# Mutating a minibinder against a Bowdeniella phosphohistidine phosphatase

The target was a phosphohistidine phosphatase from Bowdeniella, or possibly one domain of it. Its site combined exposed nonpolar side chains, including W16, F86 and P111, with a polar, basic pocket around R10, K13 and T129.

Target sequence: MEASKLILVRHAKSDWDLVVPDIDRPLASRGRRQAPHTGTWLAEQAFDVDLVALSPALRAQETWRLIATQWDMPAPVRTCEELYTFSGASLKRAIAGIAEAGSVLVVGHNPALEDLATQLTGQAVRMVTSAVAVIEYASSDRWLNDGTLQFCGRPGE

Starting binder: MDERIFREAAERVGLDGPRFEYALSYARYSPEFRERLLAIARAALSGEISAEEFRRRLKALPQEIDR

The predicted pose of the binder on its target:
């Protein structure tokens, strides 16, 4: 039986040339090129994901849509309001609320993602746009501070 | 309070809106970004940099953290 994984994805590069509410800020052209590369890499890893949880921010939603063009995986996709946060502590609580899903992929935001990944693995984690951090646990107790960092980086760049 | 410094600098140069609020929110949870934002804000308040230069640097910071 495979260990459970927490897969953290930082949304791809967003468009700062638009004047819109933050939640509505879309991906930039560079981000639209980044996200498919992340999707291709995820497909190559063949992770068995039980739930995809997305921040409601448009840039996170669009990142996932582009990932999904490259990665045909059958897990449910859920938008979770609490994932729209810059707080690592709030992010941890939100993920713990869905912890029984087994392996979970989360599309969210820095600095919350970096802070949480660092806390869970005990090593400094830096995540550029469209980067993935893969954290592995022996069972479904991944929200504790005993995760192992298996990968961190921006695929395809 | 650091937030007060950021707001004062923004008011002095007439900067507002989503970019400024994003920077404030990010700064609350990123000490590295907070220090950079503070340095720019202090330079603007002291007159070391112009309003135009402050706006330019603030515009660049979100793009840098979105690397």
């Amino acid at each position: 039986m495979e260990a459970s994984k927490l897969i953290l994805v930082r949304h791809a590069k967003s468009d700062w040339d638009l004047v819109v509410p933050d939640i509505d800020r879309p991906l930039a052209s560079r981000g639209r090129r980044q996200a498919p590369h992340t999707g291709t890499w995820l497909a190559e890893q063949a992770f068995d994901v039980d739930l995809v949880a997305l921040s409601p921010a448009l840039r996170a939603q669009e990142t996932w849509r582009l990932i999904a063009t490259q990665w045909d995986m059958p897990a449910p996709v859920r938008t979770c309001e609490e994932l729209y946060t810059f707080s690592g502590a709030s992010l941890k609580r939100a993920i713990a609320g869905i912890a029984e899903a087994g392996s979970v992929l989360v599309v969210g935001h820095n600095p919350a993602l970096e802070d949480l990944a660092t806390q869970l693995t005990g090593q400094a984690v830096r995540m550029v746009t469209s980067a993935v951090a893969v954290i592995e646990y022996a069972s479904s107790d991944r929200w504790l501070n005993d995760g192992t960092l298996q990968f961190c980086g921006r695929p395809g760049e | 309070m650091d937030e007060r410094i950021f707001r004062e600098a923004a008011e002095r140069v007439g900067l507002d809106g989503p970019r400024f609020e994003y920077a404030l929110s990010y700064a609350r949870y990123s000490p590295e970004f907070r220090e950079r934002l503070l340095a720019i804000a202090r330079a603007a308040l002291s007159g070391e940099i112009s309003a135009e230069e402050f706006r330019r640097r603030l515009k660049a910071l979100p793009q840098e953290i979105d690397r």

The 67-residue binder laid helix 2 across the nonpolar surface and brought the end of helix 4 into the pocket. Each step mutated the current lead, the best design up to that point, and was compared with it. All structures and outcomes here were computed, and none was measured.

## Step 1

With Y26A + Q63N, the modelled interface deteriorated. Binder Y26 had packed against target F86, N110 and P111, while Q63 lay on target W16 and hydrogen-bonded through its backbone to K13. The variant could not be placed reliably. Losing the ring was a plausible cause, though the mutations were not separated.

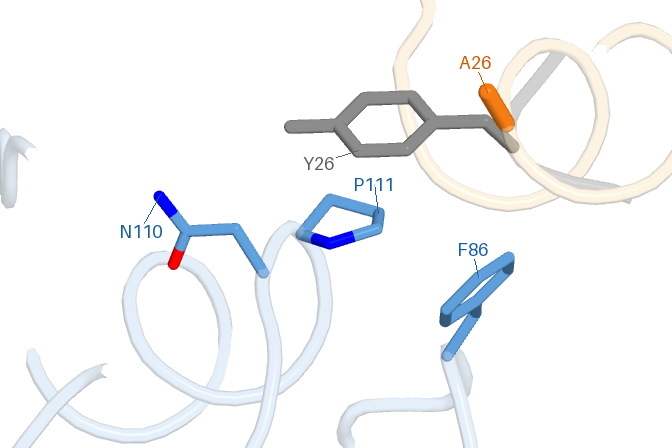
Y26A on the earlier pose near target F86, N110 and P111, with the old side chain gray, the new one orange and target residues blue. These views use one predicted model apiece and draw its polar contacts as dashes; the text goes by what most predictions agree on, which may be fewer bonds.

## Step 2

P18L + S30V was predicted to diminish binding sharply. Binder P18 had touched target V20, and S30, in the loop after helix 2, had touched target P111. No dependable pose emerged, so perhaps these spots had little room for larger side chains.

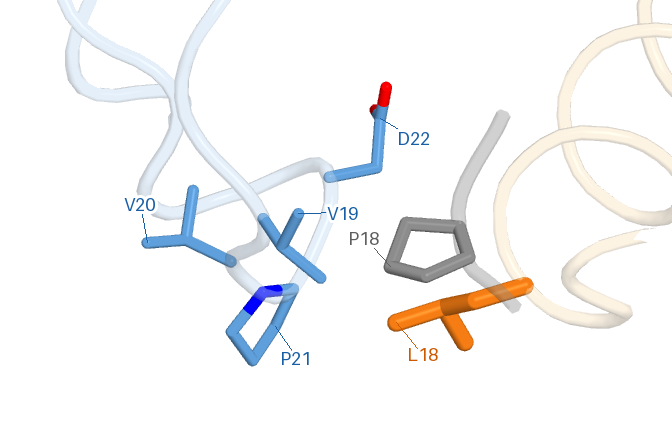
P18L on the earlier pose, near target V19, V20, P21 and D22.

## Step 3

P18I + R19W + Y22W + R67H made the modelled interface deteriorate. Binder R19 and Y22 had both packed on target W16, with Y22 also reaching F86, while terminal R67 held target T129 and R154 through its backbone. The added bulk on helix 2 may have crowded W16, but the pose was too uncertain to tell.

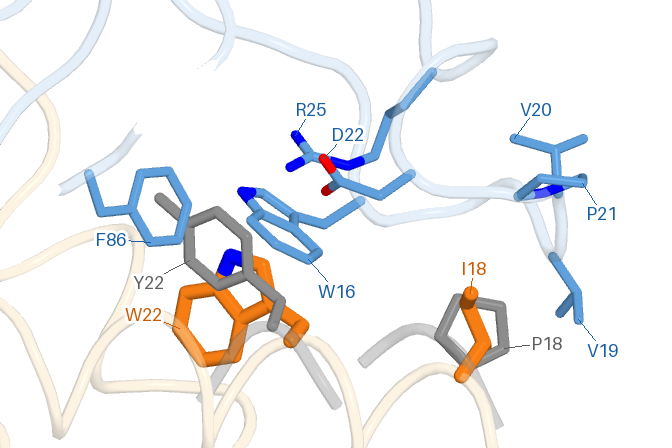
Y22W and P18I on the earlier pose, near target W16, V20 and F86.

## Step 4

Y22R + Y26A was predicted to diminish binding greatly, and left no credible pose. Both binder tyrosines had rested on target F86. Alanine could not fill the same space, and arginine probably brought an unwelcome charge near target R25 and R59.

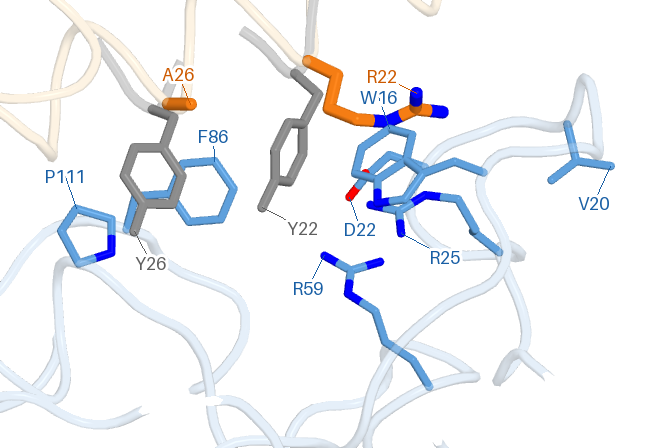
Y22R and Y26A on the earlier pose, near target W16, R25, R59 and F86.

## Step 5

Under Y22F + D66N, the modelled interface deteriorated badly. Binder D66 had formed a salt bridge with target R10 and hydrogen bonds with S14 and W16. Neutralizing it in a basic pocket seemed the likelier culprit, although Y22 also lost its hydroxyl and the placement was unreliable.

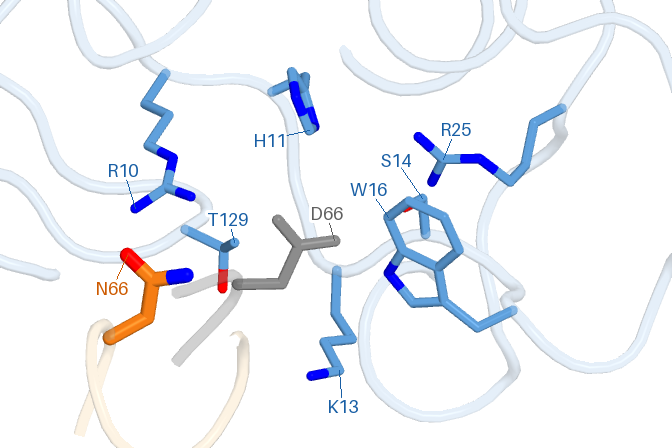
D66N on the earlier pose, near target R10, K13, S14 and W16.

## Step 6

P62Q + Q63E was predicted to boost binding greatly, and the variant became the current lead. Both helix 4 residues had packed on target W16, yet neither replacement kept a steady contact, and binder D66 stopped packing on target T129. The contacts did not explain the gain. Removing proline may have regularized the helix, or the extra acid may have suited the basic surroundings.

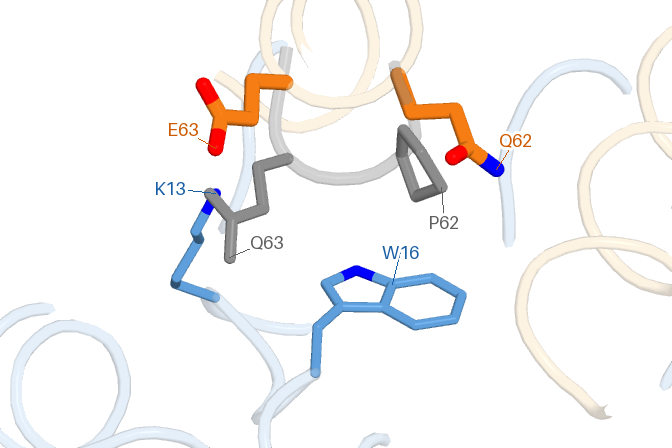
Q63E and P62Q beside target K13 and W16.

## Step 7

After I65L + R67L, the modelled interface deteriorated. Binder L65 kept the backbone hydrogen bond to target R10, but L67 exchanged its backbone bonds with target T129 for one with K13. Binder D66 switched its salt bridge from target R10 to R30, and binder R19 came near the like-charged target K13. The tail had apparently lost its seating.

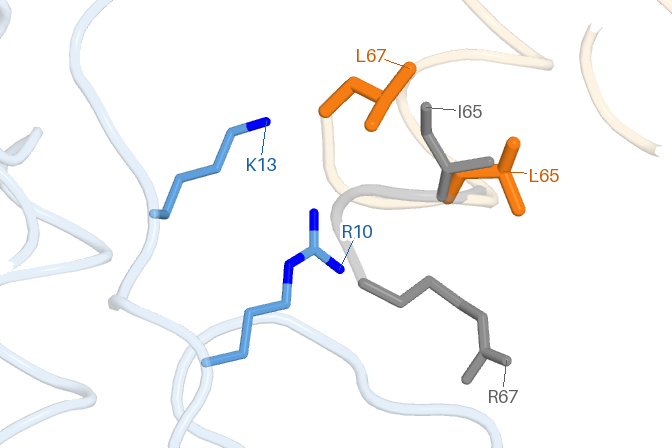
R67L and I65L near target R10 and K13, with the old binder laid onto the new pose.

## Step 8

A large drop in predicted binding followed Y22V + S25I. Binder V22 touched target W16 and D22 but no longer reached F86, which I25 contacted as serine had. Binder Y26 lost target N110, and S30 lost P111. Valine was probably too short to bridge the two target rings.

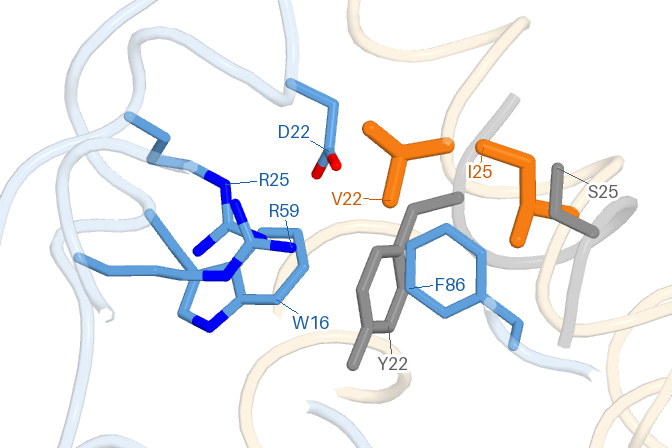
Y22V and S25I near target W16, D22 and F86.

## Step 9

R19D + R67K was predicted to diminish binding. Binder K67 preserved the backbone bonds to target T129, but position 19 gave up packing on target W16 and put its new acid near target D22. The pose shifted, and binder Y26 left target F86 and N110. Charge repulsion may have added to the cost of the lost packing.

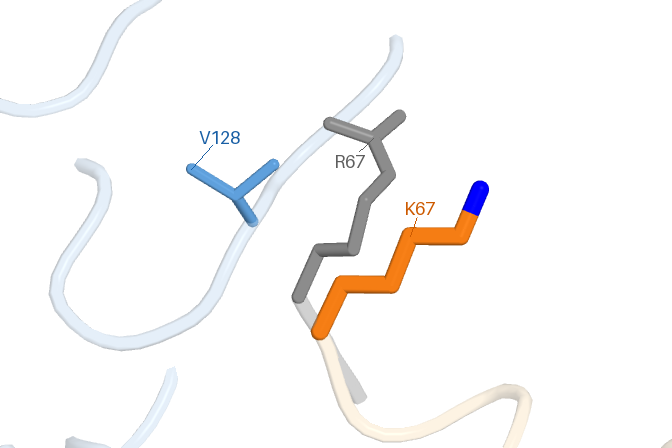
R67K beside target V128.

## Step 10

With R19Q + Y29M, the modelled interface deteriorated severely. Binder Q19 only grazed target D22, leaving W16, and M29 traded target F86 and S87 for P111 and D115. The binder slid, taking Y26 off target F86 too. Even without an added acid, replacing R19 again went with a displaced helix 2.

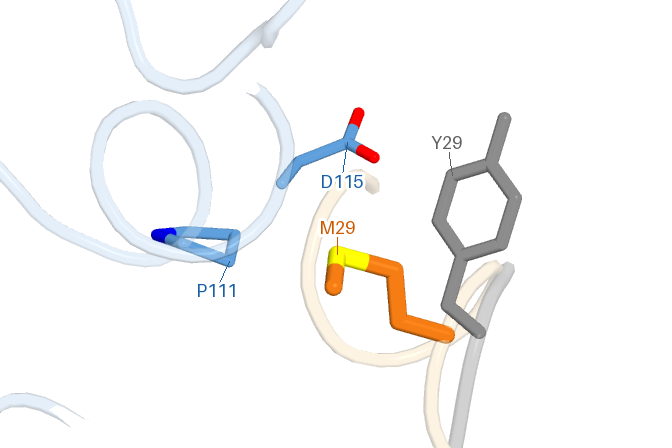
Y29M near target P111 and D115, with the old binder laid onto the new pose.

## Step 11

F6V + D66E was predicted to boost binding, and both mutations were carried forward. Binder position 6, in helix 1, made no lasting contact either way. E66 gave up aspartate's salt bridges with target R10 and K13 for one with R25, hydrogen-bonded to S14, and packed on S14, W16 and T129. The longer acid plausibly fitted the pocket better, though F6V may have contributed indirectly.

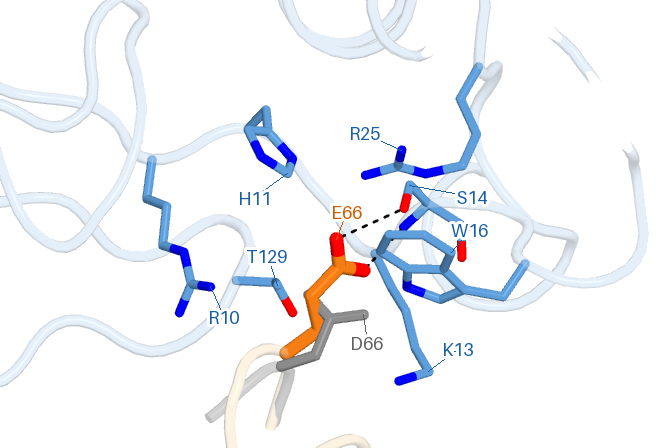
D66E among target R10, K13, S14, W16, R25 and T129.

## Step 12

On making S25N + Y29F + P31R + S46A, the modelled interface improved, giving a new current lead. Binder N25 still packed on target F86, and F29 on F86 and S87, so the tyrosine hydroxyl appeared dispensable. R31 and A46, in helix 3, had no steady target partners. Binder R67 gained packing on target V128, but no single mutation could be credited.

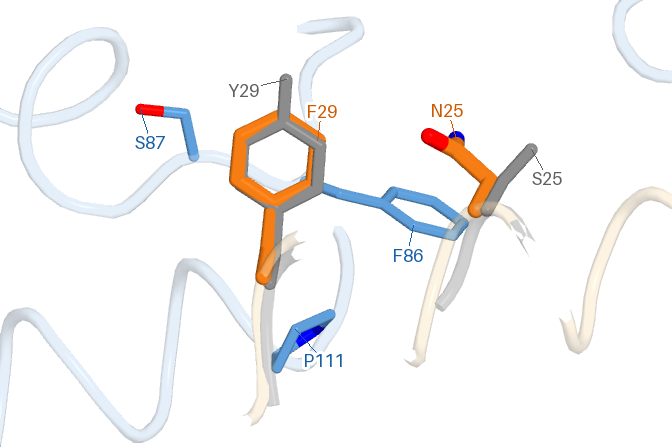
Y29F and S25N near target F86, S87 and P111.

## Step 13

R19A + Y22L + F29L + I65L was predicted to diminish binding. Binder A19 and L22 both lost target W16, and L29 moved from target F86 and S87 to P111. L65 kept its backbone bond to target R10. The pose shifted much as in step 10, suggesting that shorter, nonaromatic side chains held helix 2 less well.

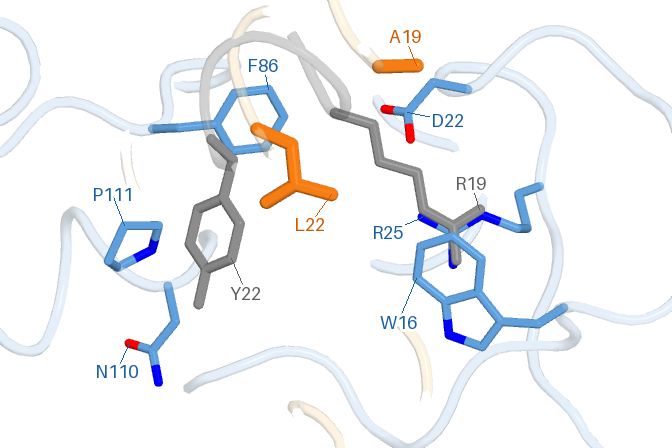
Y22L and R19A near target W16, D22 and F86, with the old binder laid onto the new pose.

## Step 14

Following A10G + V13M + R31A + E64D, the modelled interface deteriorated. None of these binder positions touched the target steadily, before or after. Binder R67 lost target V128, but R19 and E66 gained hydrogen bonds, so the contacts gave no clear explanation. Glycine may have destabilized helix 1.

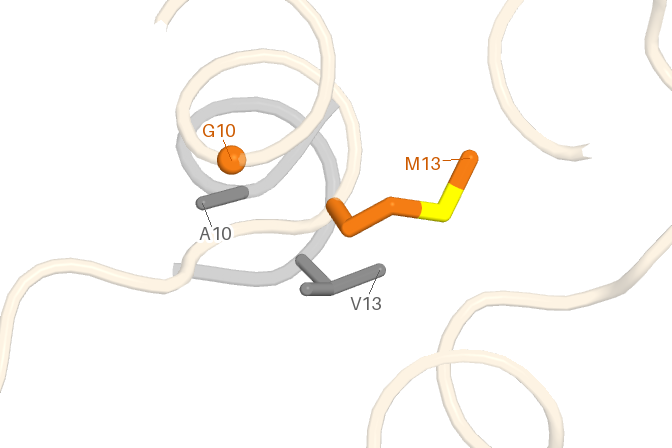
A10G and V13M, with the old binder laid onto the new pose and no target residue close enough to draw.

## Step 15

P18A + F29M + E66T + R67K was predicted to diminish binding substantially, and the binder found no trustworthy position. Binder P18 had packed on target V19, F29 on F86 and S87, E66 on W16 and R67 on V128. Threonine removed the acid from the pocket, echoing step 5, but the other changes could share the blame.

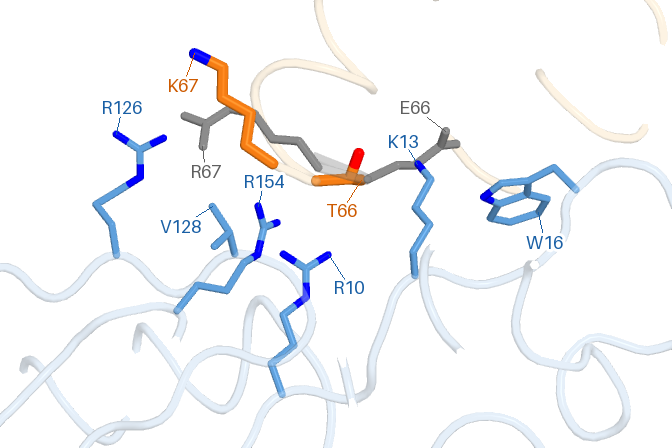
R67K and E66T on the earlier pose, near target R10, K13, W16 and V128.

## Step 16

With Y22I + Y26R + F29S + R67K, the modelled interface deteriorated drastically. The variant lacked all three binder rings that had surrounded target F86, which probably explained why it could not be placed with confidence. Any effect of shortening binder R67 beside target V128 was obscured.

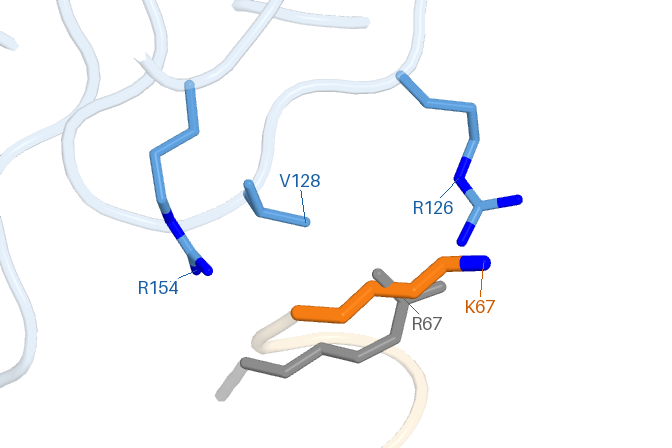
R67K on the earlier pose, near target R126, V128 and R154.

## Step 17

R12E + R31P + L58I + E64D was predicted to diminish binding. These binder positions all lacked stable target contacts, and E66 actually gained bonds to target S14, leaving the decline unexplained. E64D also featured in step 14, and aspartate favors helices less than glutamate, but it was never tried alone.

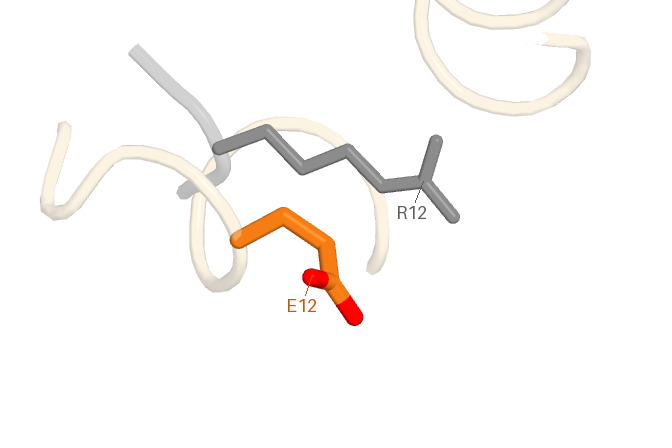
R12E, with no target residue close enough to draw.

## Step 18

A steep fall in predicted binding came with Y22W + N25D + F29L + R67Q. Binder positions 22, 25 and 29 had all packed on target F86, and R67 on V128. The new pose was unreliable, but enlarging one ring, removing another and placing an acid beside F86 plausibly spoiled the fit.

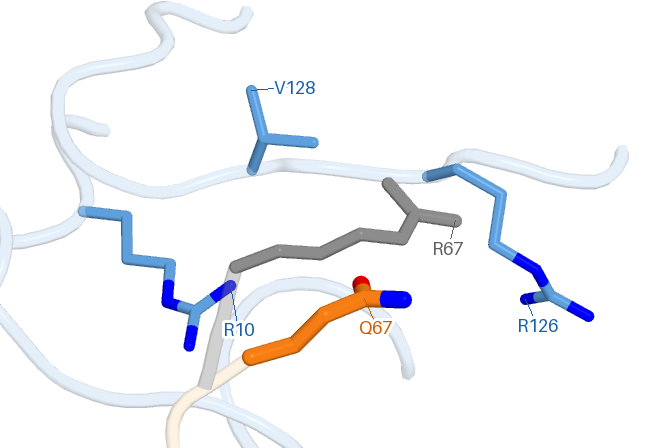
R67Q on the earlier pose, near target R10, R126 and V128.

## The final design

The step 12 design was the best overall, carrying F6V + S25N + Y29F + P31R + S46A + P62Q + Q63E + D66E. Its interface was modelled with confidence, and its predicted binding was far better than the starting design's.

Final binder: MDERIVREAAERVGLDGPRFEYALNYARFSREFRERLLAIARAALAGEISAEEFRRRLKALQEEIER

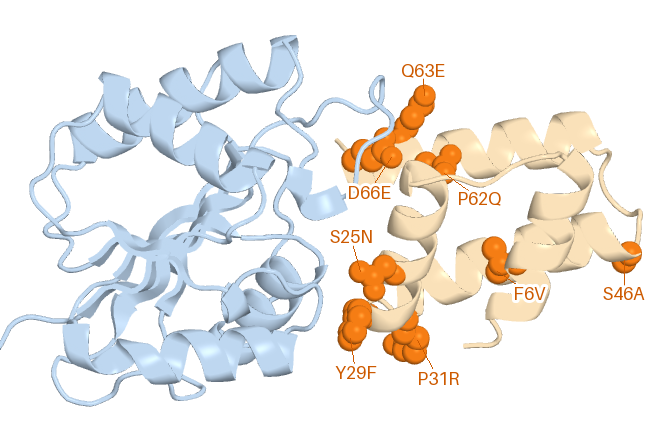
The final complex, with the target pale blue, the binder pale orange and side chains differing from the start as orange spheres.

## What this target wants

On helix 2, the predictions favored an aromatic face around target F86: binder Y22 bridging to target W16, Y26 reaching N110 and P111, and phenylalanine or tyrosine at 29 covering S87. Around these sat binder P18 on target V19, R19 on W16, and compact polar residues at 25 and 30.

In the basic pocket, they favored an acid at binder position 66, with glutamate in the best design. Binder I65 and R67 supplied backbone hydrogen bonds to target R10 and T129, and R67 also packed on V128. Just upstream, the Q62 and E63 pair was favored despite making no steady contact.

The predictions argued against removing the helix 2 rings, using tryptophan at 22, shortening R19, neutralizing position 66 or replacing R67. Changes away from the interface could also be costly. Because mutations always came in groups, these preferences remained inferences from combined changes.